Nanobody mutations at a hydrophobic site on the Clp protease subunit

The site on this bacterial ATP-dependent Clp protease proteolytic subunit posed a mixed chemical problem. A helix rich in aliphatic side chains lay beside a strand of alternating isoleucines and tyrosines, with acidic residues around the margins. A binder had to cover an uneven nonpolar surface while finding partners for the backbone and side-chain polar groups that it took away from water.

Target sequence: MSYVPIVIEPTSRGERAYDIYSRLLKERIIFVCSTVEDHMANLIVAQLLFLEAENPKKDIYIYINSPEEL

Starting nanobody: QVQLVESGGGLVQAGGSLKVSCAASGRTLSRSIRAWFRQAPGKEREFVSGIFFDGTTFYADSVKGRFTISRDNTKNTVSLQMDSLKPEDTAVYYCAAWVLDPVGEGLYKVRTYWGQGTQVTVSS

Here is the predicted structure of the unmutated complex.
């Protein structure tokens, strides 16, 4: 099962481990490890829009590590 | 070098239909995400519909059941069929493409392209 990437709100209050996908998103990397969910494409577009709005001049990368065709 | 050109906009009566198209010039965009956005005066640009490189389509709730996105890879074109149009659909419609260029094993640099927009006006 793939996680839904989130924009991280790290706190000193001891939030648990970061979701690795959320941590990669902070580095402008969208990580795709599964294509089984119907809304994956929508989530990828949402991440693209978020990253573009955050900094339109910085590069965006996507990593696709799917055991099945997308 | 890729250019996106929208066409098909115009004036239509409420309840009517209109089809807008977006042609990509230059290279083939086979591994790309294509999408439509719209922007009404005084509002932020909002997502309308998209189509993923595997053919999966997705829609904003406000247009589901009324709009249909399709892609013709032989013409490098994406189209949006808009039925049951409402005055609230009045906006400039923009197409977008996110093209995935390989830079390593499984890693792609995303290149973003936007069209210039085509006006859709829905009269009461």
């Amino acid at each position: 099962m793939s996680y839904v990437p989130i924009v991280i709100e790290p706190t000193s209050r001891g939030e648990r481990a970061y979701d690795i996908y959320s941590r990669l998103l902070k580095e402008r990397i969208i990580f795709v490890c599964s294509t089984v969910e119907d809304h994956m494409a929508n989530l990828i577009v949402a991440q693209l829009l978020f990253l573009e709005a955050e900094n339109p001049k910085k590069d965006i990368y996507i990593y696709i590590n799917s055991p099945e065709e997308l | 070098q890729v250019q996106l050109v929208e066409s098909g906009g115009g004036l239509v009566q409420a309840g009517g239909s209109l089809k807008v198209s977006c042609a990509a010039s230059g290279r083939t965009l086979s591994r790309s995400i294509r999408a439509w956005f719209r922007q009404a005066p005084g509002k932020e640009r909002e997502f309308v519909s998209g189509i993923f490189f595997d053919g999966t389509t997705f829609y904003a709730d406000s247009v589901k059941g009324r709009f249909t996105i399709s892609r013709d890879n032989t013409k490098n074109t994406v189209s949006l069929q808009m039925d049951s149009l409402k005055p609230e659909d009045t906006a400039v419609y923009y197409c977008a493409a996110w093209v995935l260029d390989p830079v390593g094993e499984g890693l792609y640099k995303v290149r973003t392209y936007w069209g210039q927009g085509t006006q859709v006006t829905v009269s009461s």

All structures and outcomes here were computed predictions, and none was checked by experiment. Residues are numbered sequentially along each chain, without an antibody numbering scheme, and belong to the nanobody unless marked as the target's. Each step was made from, and compared with, the best design up to that point, called the reference.

In the starting design, CDR3 ran along the target strand, with G106, Y108 and V110 forming backbone hydrogen bonds to target I64, I62 and I60, respectively. The target helix was covered by F52 and F58 of CDR2, W98 of CDR3 and the framework residue F37.

Step 1 combined F53L in CDR2 with L107I in CDR3 and was predicted to be neutral. F53 had rested against target I64, which leucine only grazed. L107 had lain against target Y61 and Y63, whereas isoleucine just reached target I62 and Y63. The thinner packing carried no evident cost, and the starting design remained the reference.

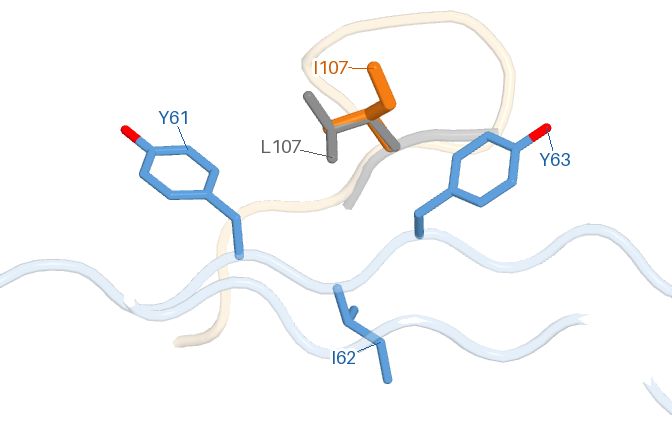
L107I beside target Y61, I62 and Y63, with the old side chain in gray, the new one in orange and target residues in blue. Throughout, dashed lines are the polar contacts of just the one model drawn; some don't hold up in repeat predictions, and the text doesn't count them.

Step 2 made L107Y and T112Y in CDR3, leaving predicted affinity about the same. Y107 kept the contact with target Y63 but not with target Y61. Y112 still met target E52, and its longer side chain added packing against target I60 and a hydrogen bond to the backbone of target P56. Lost contacts at W98 and V110 may have offset these gains. Neither mutation was kept.

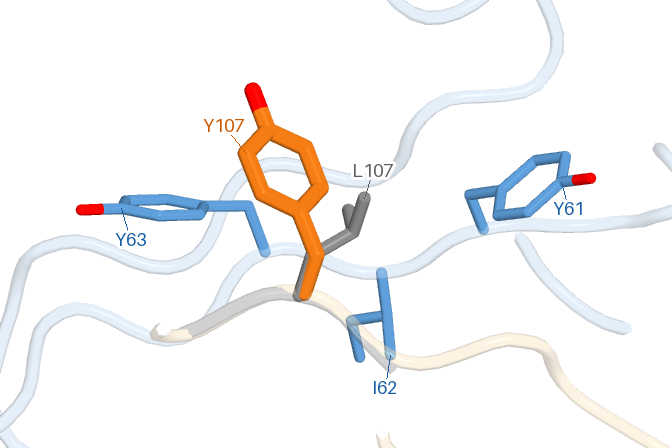
L107Y with target Y61, I62 and Y63.

In step 3, R31I in CDR1 and Y108V in CDR3 gave a design inferior by the score. I31 settled against target L70, which arginine had only brushed. V108 retained the backbone hydrogen bond to target I62, but its side chain left that residue and lay against target I64 and L70. L100 also lost target I62, and V103 and V110 lost target Y61. Looser packing along the strand was a plausible cause, although the two mutations were not separated. Both were discarded.

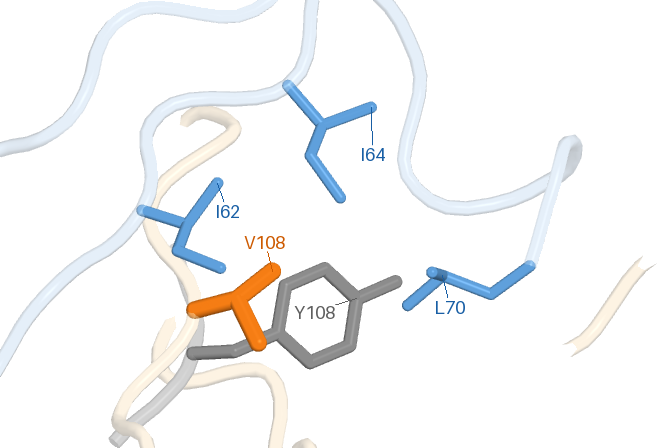
Y108V with target I62, I64 and L70.

Step 4 paired F53W with R111T in CDR3, and the modelled interface improved. Phenylalanine had packed against target I64 alone, while the larger indole spanned target I64 and L70. Nearby, Y108 gained target L70 and T56 gained target V36. Position 111 had no stable target contact before or after. Broader nonpolar coverage by tryptophan was therefore the likelier explanation, though an indirect effect of removing the arginine could not be excluded. Both mutations entered the reference.

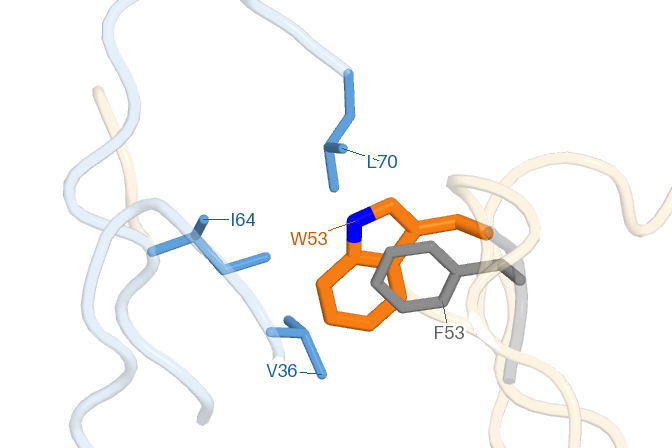
F53W with target V36, I64 and L70.

With D54N in CDR2, step 5, predicted affinity was higher. Aspartate had made only glancing contact with target V36, whereas asparagine formed hydrogen bonds to that residue's backbone and to target E69. The two side chains are almost the same size, but an amide can donate hydrogen bonds and carries no negative charge, which probably suited this acidic margin. T56 stopped packing against target V36. The mutation was carried forward.

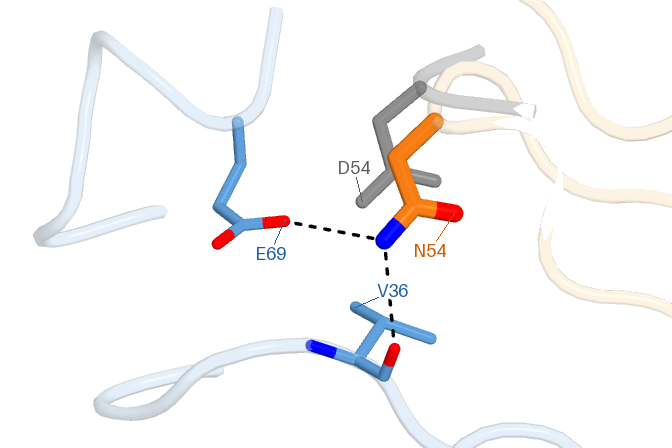
D54N with target V36 and E69.

Step 6, T56S in CDR2 with L100F in CDR3, was level with the reference by the score. L100 had contacted target I62, and phenylalanine extended this to target I64 and L70. Serine, however, gave up threonine's hydrogen bond to the backbone of target V36 and its packing against target E37. Among other shifts, F58 and W98 both lost target V45. Gains and losses may have cancelled, and the pair was not retained.

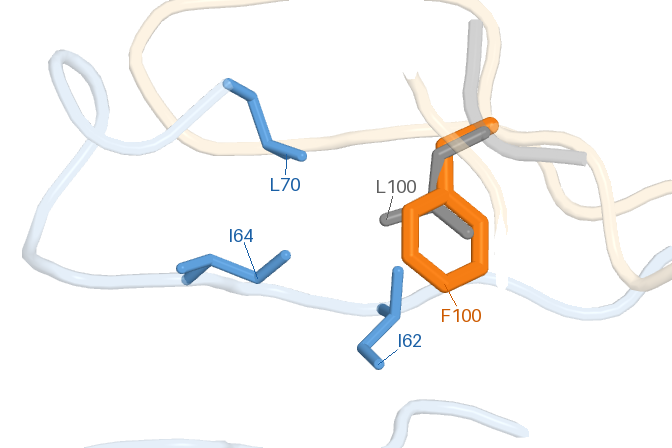
L100F with target I62, I64 and L70.

Step 7 introduced V103S and L107F in CDR3, with little change in predicted affinity. Serine stayed against target Y61 as valine had. F107 held on to target Y63 and exchanged target Y61 for target I29. Both positions appeared able to accept different chemistry, and the reference stood.

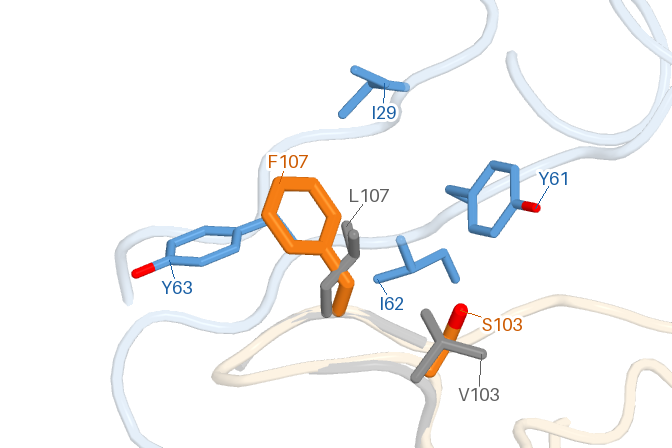
L107F and V103S with target I29, Y61, I62 and Y63.

G106F and L107M, in step 8, were together predicted to be neutral. F106 preserved glycine's backbone hydrogen bond to target I64 and added packing against target Y63, I64, N65 and L70, while methionine reproduced leucine's contacts. Meanwhile R31, W53 and Y108 all lost target L70, and the first two formed hydrogen bonds with target E69. The new ring seemed partly to take over a surface that was already covered. Neither mutation was adopted.

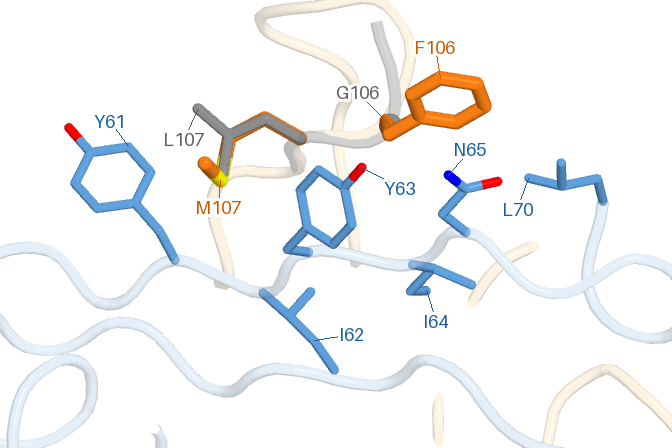
G106F and L107M with target Y61, Y63, I64, N65 and L70.

Step 9 made F52P, and the modelled interface deteriorated sharply. The phenyl ring had sat among target V36, A41, I44 and V45, where a loop meets the helix, and proline scarcely reached target A41. W53 also lost target I64, and T56 lost its hold on target V36 and E37. Proline probably left a hydrophobic space unfilled, and its constrained backbone may have disturbed the rest of CDR2. F52 was retained.

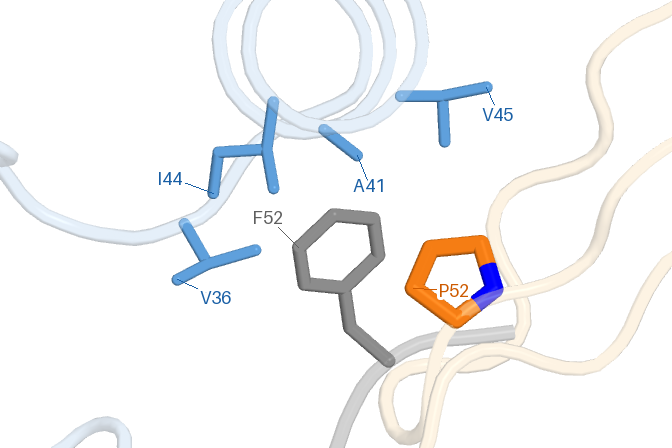
F52P with target V36, A41, I44 and V45.

In step 10, T56P with L100F left predicted affinity essentially unchanged. F100 again covered target I62, I64 and L70. Proline, which has no hydroxyl, lost the hydrogen bond to the backbone of target V36 as well as the contact with target E37. W98 moved from target V45 to target L49. The exchange resembled that of step 6, and the reference stayed as it was.

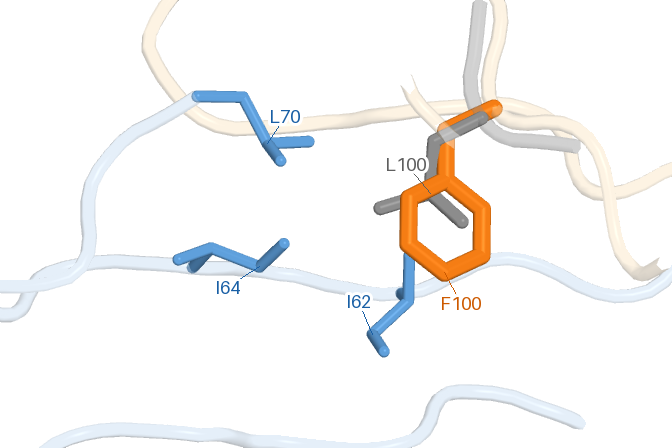
L100F beside target I62, I64 and L70.

Step 11, T28P in CDR1, was predicted to be neutral. Neither threonine nor proline made a lasting contact with the target, and no other contacts changed, as might be expected away from the interface. The mutation was not kept.

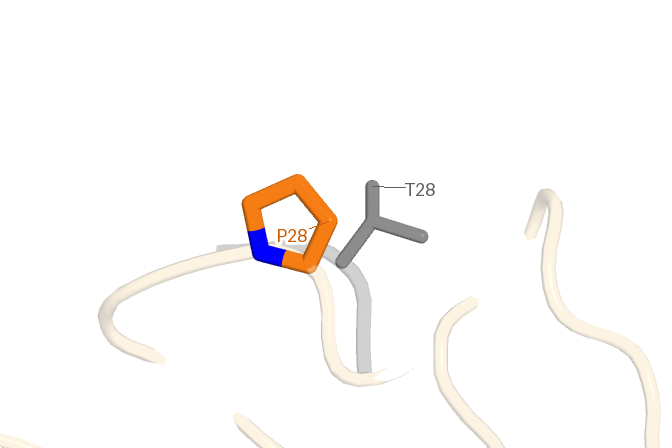
T28P, with no target residue close enough to be drawn.

V103F, in step 12, was about equal to the reference by the score. The ring met target Y61 just as valine had, without finding another partner, and L107 lost that same tyrosine. R31 and W53 traded packing against target L70 for hydrogen bonds with target E69. The added bulk seemed mainly to redistribute contacts, and V103 stayed.

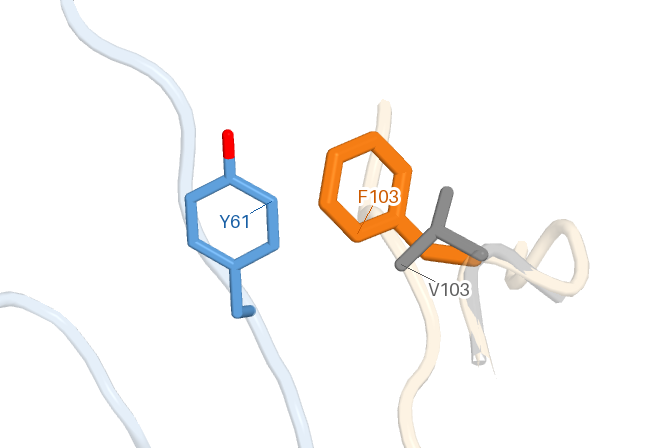
V103F with target Y61.

Step 13 tested L107Y alone, and the modelled interface neither improved nor deteriorated. Like phenylalanine before it, tyrosine remained on target Y63 and reached target I29 in place of target Y61. Its hydroxyl made no hydrogen bond to the target, so one packing partner had simply replaced another. Leucine was retained.

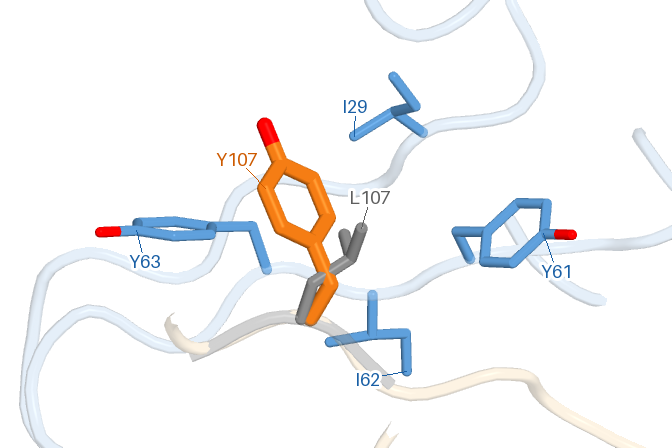
L107Y with target I29, Y61, I62 and Y63.

Step 14 combined L107M with K109R, and predicted affinity hardly moved. Methionine lay against target Y61 and Y63 as leucine had. Arginine preserved lysine's salt bridge to target D59 and its packing against target D59 and Y61. These conservative mutations offered the same interactions as before and were not carried forward.

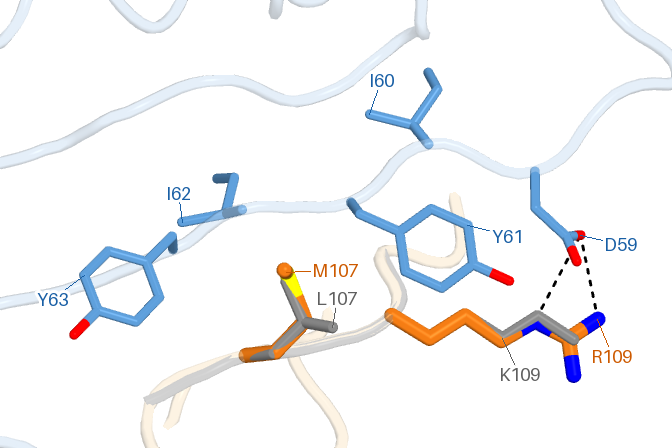
K109R and L107M with target D59, Y61 and Y63.

In step 15, F58V with L100F was predicted to be beneficial. Valine kept the phenyl ring's contacts with target A41, N42 and V45, and framework F47 now reached target V45 and L49, perhaps because the smaller side chain made room. F100 spread from target I62 to target I64 and L70, and W53 gained target V36, while W98 lost target V45 and L107 lost target Y61. L100F had been neutral alongside mutations of T56, so the gain could have come from V58, from F100 with T56 intact, or from both. The double mutant became the reference.

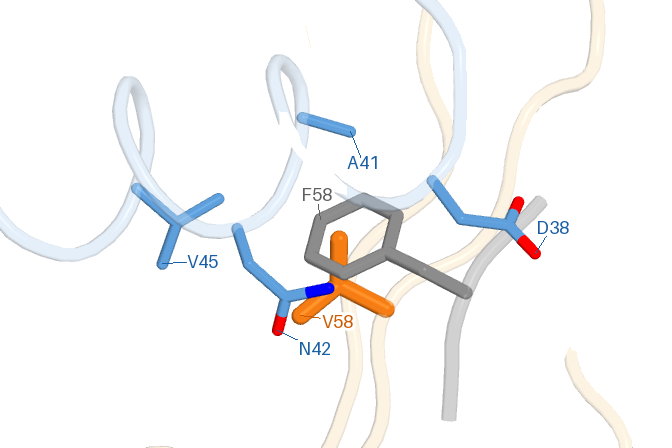
F58V with target D38, A41, N42 and V45.

Step 16 made F52Y and N54R, and predicted affinity was much lower. Y52 formed a hydrogen bond to the backbone of target A41 and still packed there, but lost target V36, I44 and V45. R54 made a salt bridge with target E69 while giving up the hydrogen bond to the backbone of target V36, and T56 lost its own bond to that backbone too. A hydroxyl in a snug nonpolar space, a long charged side chain at position 54, or both may have displaced CDR2. The pair was rejected.

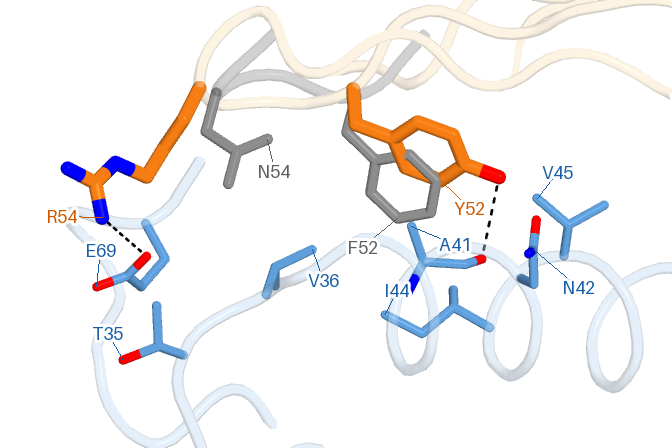
F52Y and N54R with target V36, A41, I44, V45 and E69.

T56I, in step 17, made no appreciable difference by the score. Isoleucine, branched like threonine, maintained the packing against target E37, but the hydrogen bond to the backbone of target V36 disappeared. This suggested that the bond was dispensable, at least while the packing remained. The reference kept T56.

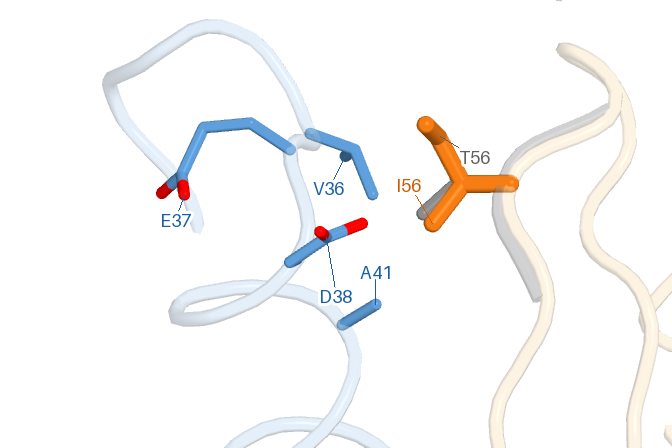
T56I with target V36, E37, D38 and A41.

Step 18 paired V103W with Y108N and was predicted to be neutral. Tryptophan, like valine, contacted target Y61. N108 lost tyrosine's packing against target I62, I64 and L70, but kept the backbone pairing with target I62 and added a side-chain hydrogen bond to the same backbone. L107 regained target Y61. These gains may have compensated, so loss of the aromatic ring was unlikely to be the whole explanation for step 3. Neither mutation was kept.

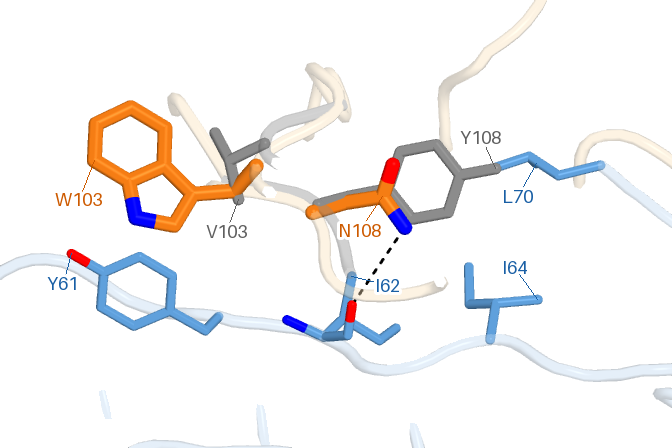
Y108N and V103W with target Y61, I62, I64 and L70.

The best design overall came from step 15 and carried F53W, D54N, F58V, L100F and R111T. It was far superior to the starting nanobody by the score, and its interface was predicted with confidence.

Final nanobody: QVQLVESGGGLVQAGGSLKVSCAASGRTLSRSIRAWFRQAPGKEREFVSGIFWNGTTVYADSVKGRFTISRDNTKNTVSLQMDSLKPEDTAVYYCAAWVFDPVGEGLYKVTTYWGQGTQVTVSS

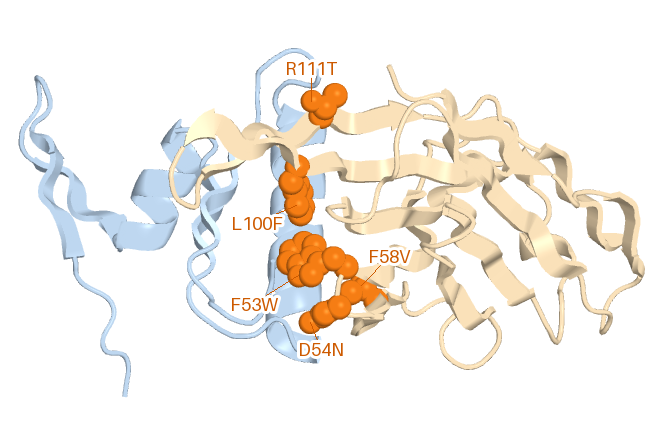
The whole final complex, with the target in pale blue, the nanobody in pale orange and the side chains that differ from the start as orange spheres.

For this target, the predictions favored close nonpolar packing on the helix together with backbone pairing along the strand. On the helix, that meant phenylalanine at position 52, supported by F37, F47 and W98, with valine sufficient at 58. Large aromatics at 53 and 100 covered target I64 and L70, although each arrived with a second mutation. A small, neutral hydrogen-bond donor at 54, facing the backbone of target V36, was the only gain traced to a single mutation. Positions 106, 108 and 110 paired with the strand through their backbones, and either lysine or arginine at 109 met target D59.

The predictions gave no reward for extra bulk at 103, 106, 107 or 112, and tolerated several side chains at 56. They disfavored proline at 52, the combination of tyrosine at 52 with arginine at 54, and, less strongly, valine at 108 with isoleucine at 31. Above all, they favored keeping the hydrophobic fit of CDR2 around F52, whose loss was not made good by a new hydrogen bond and salt bridge.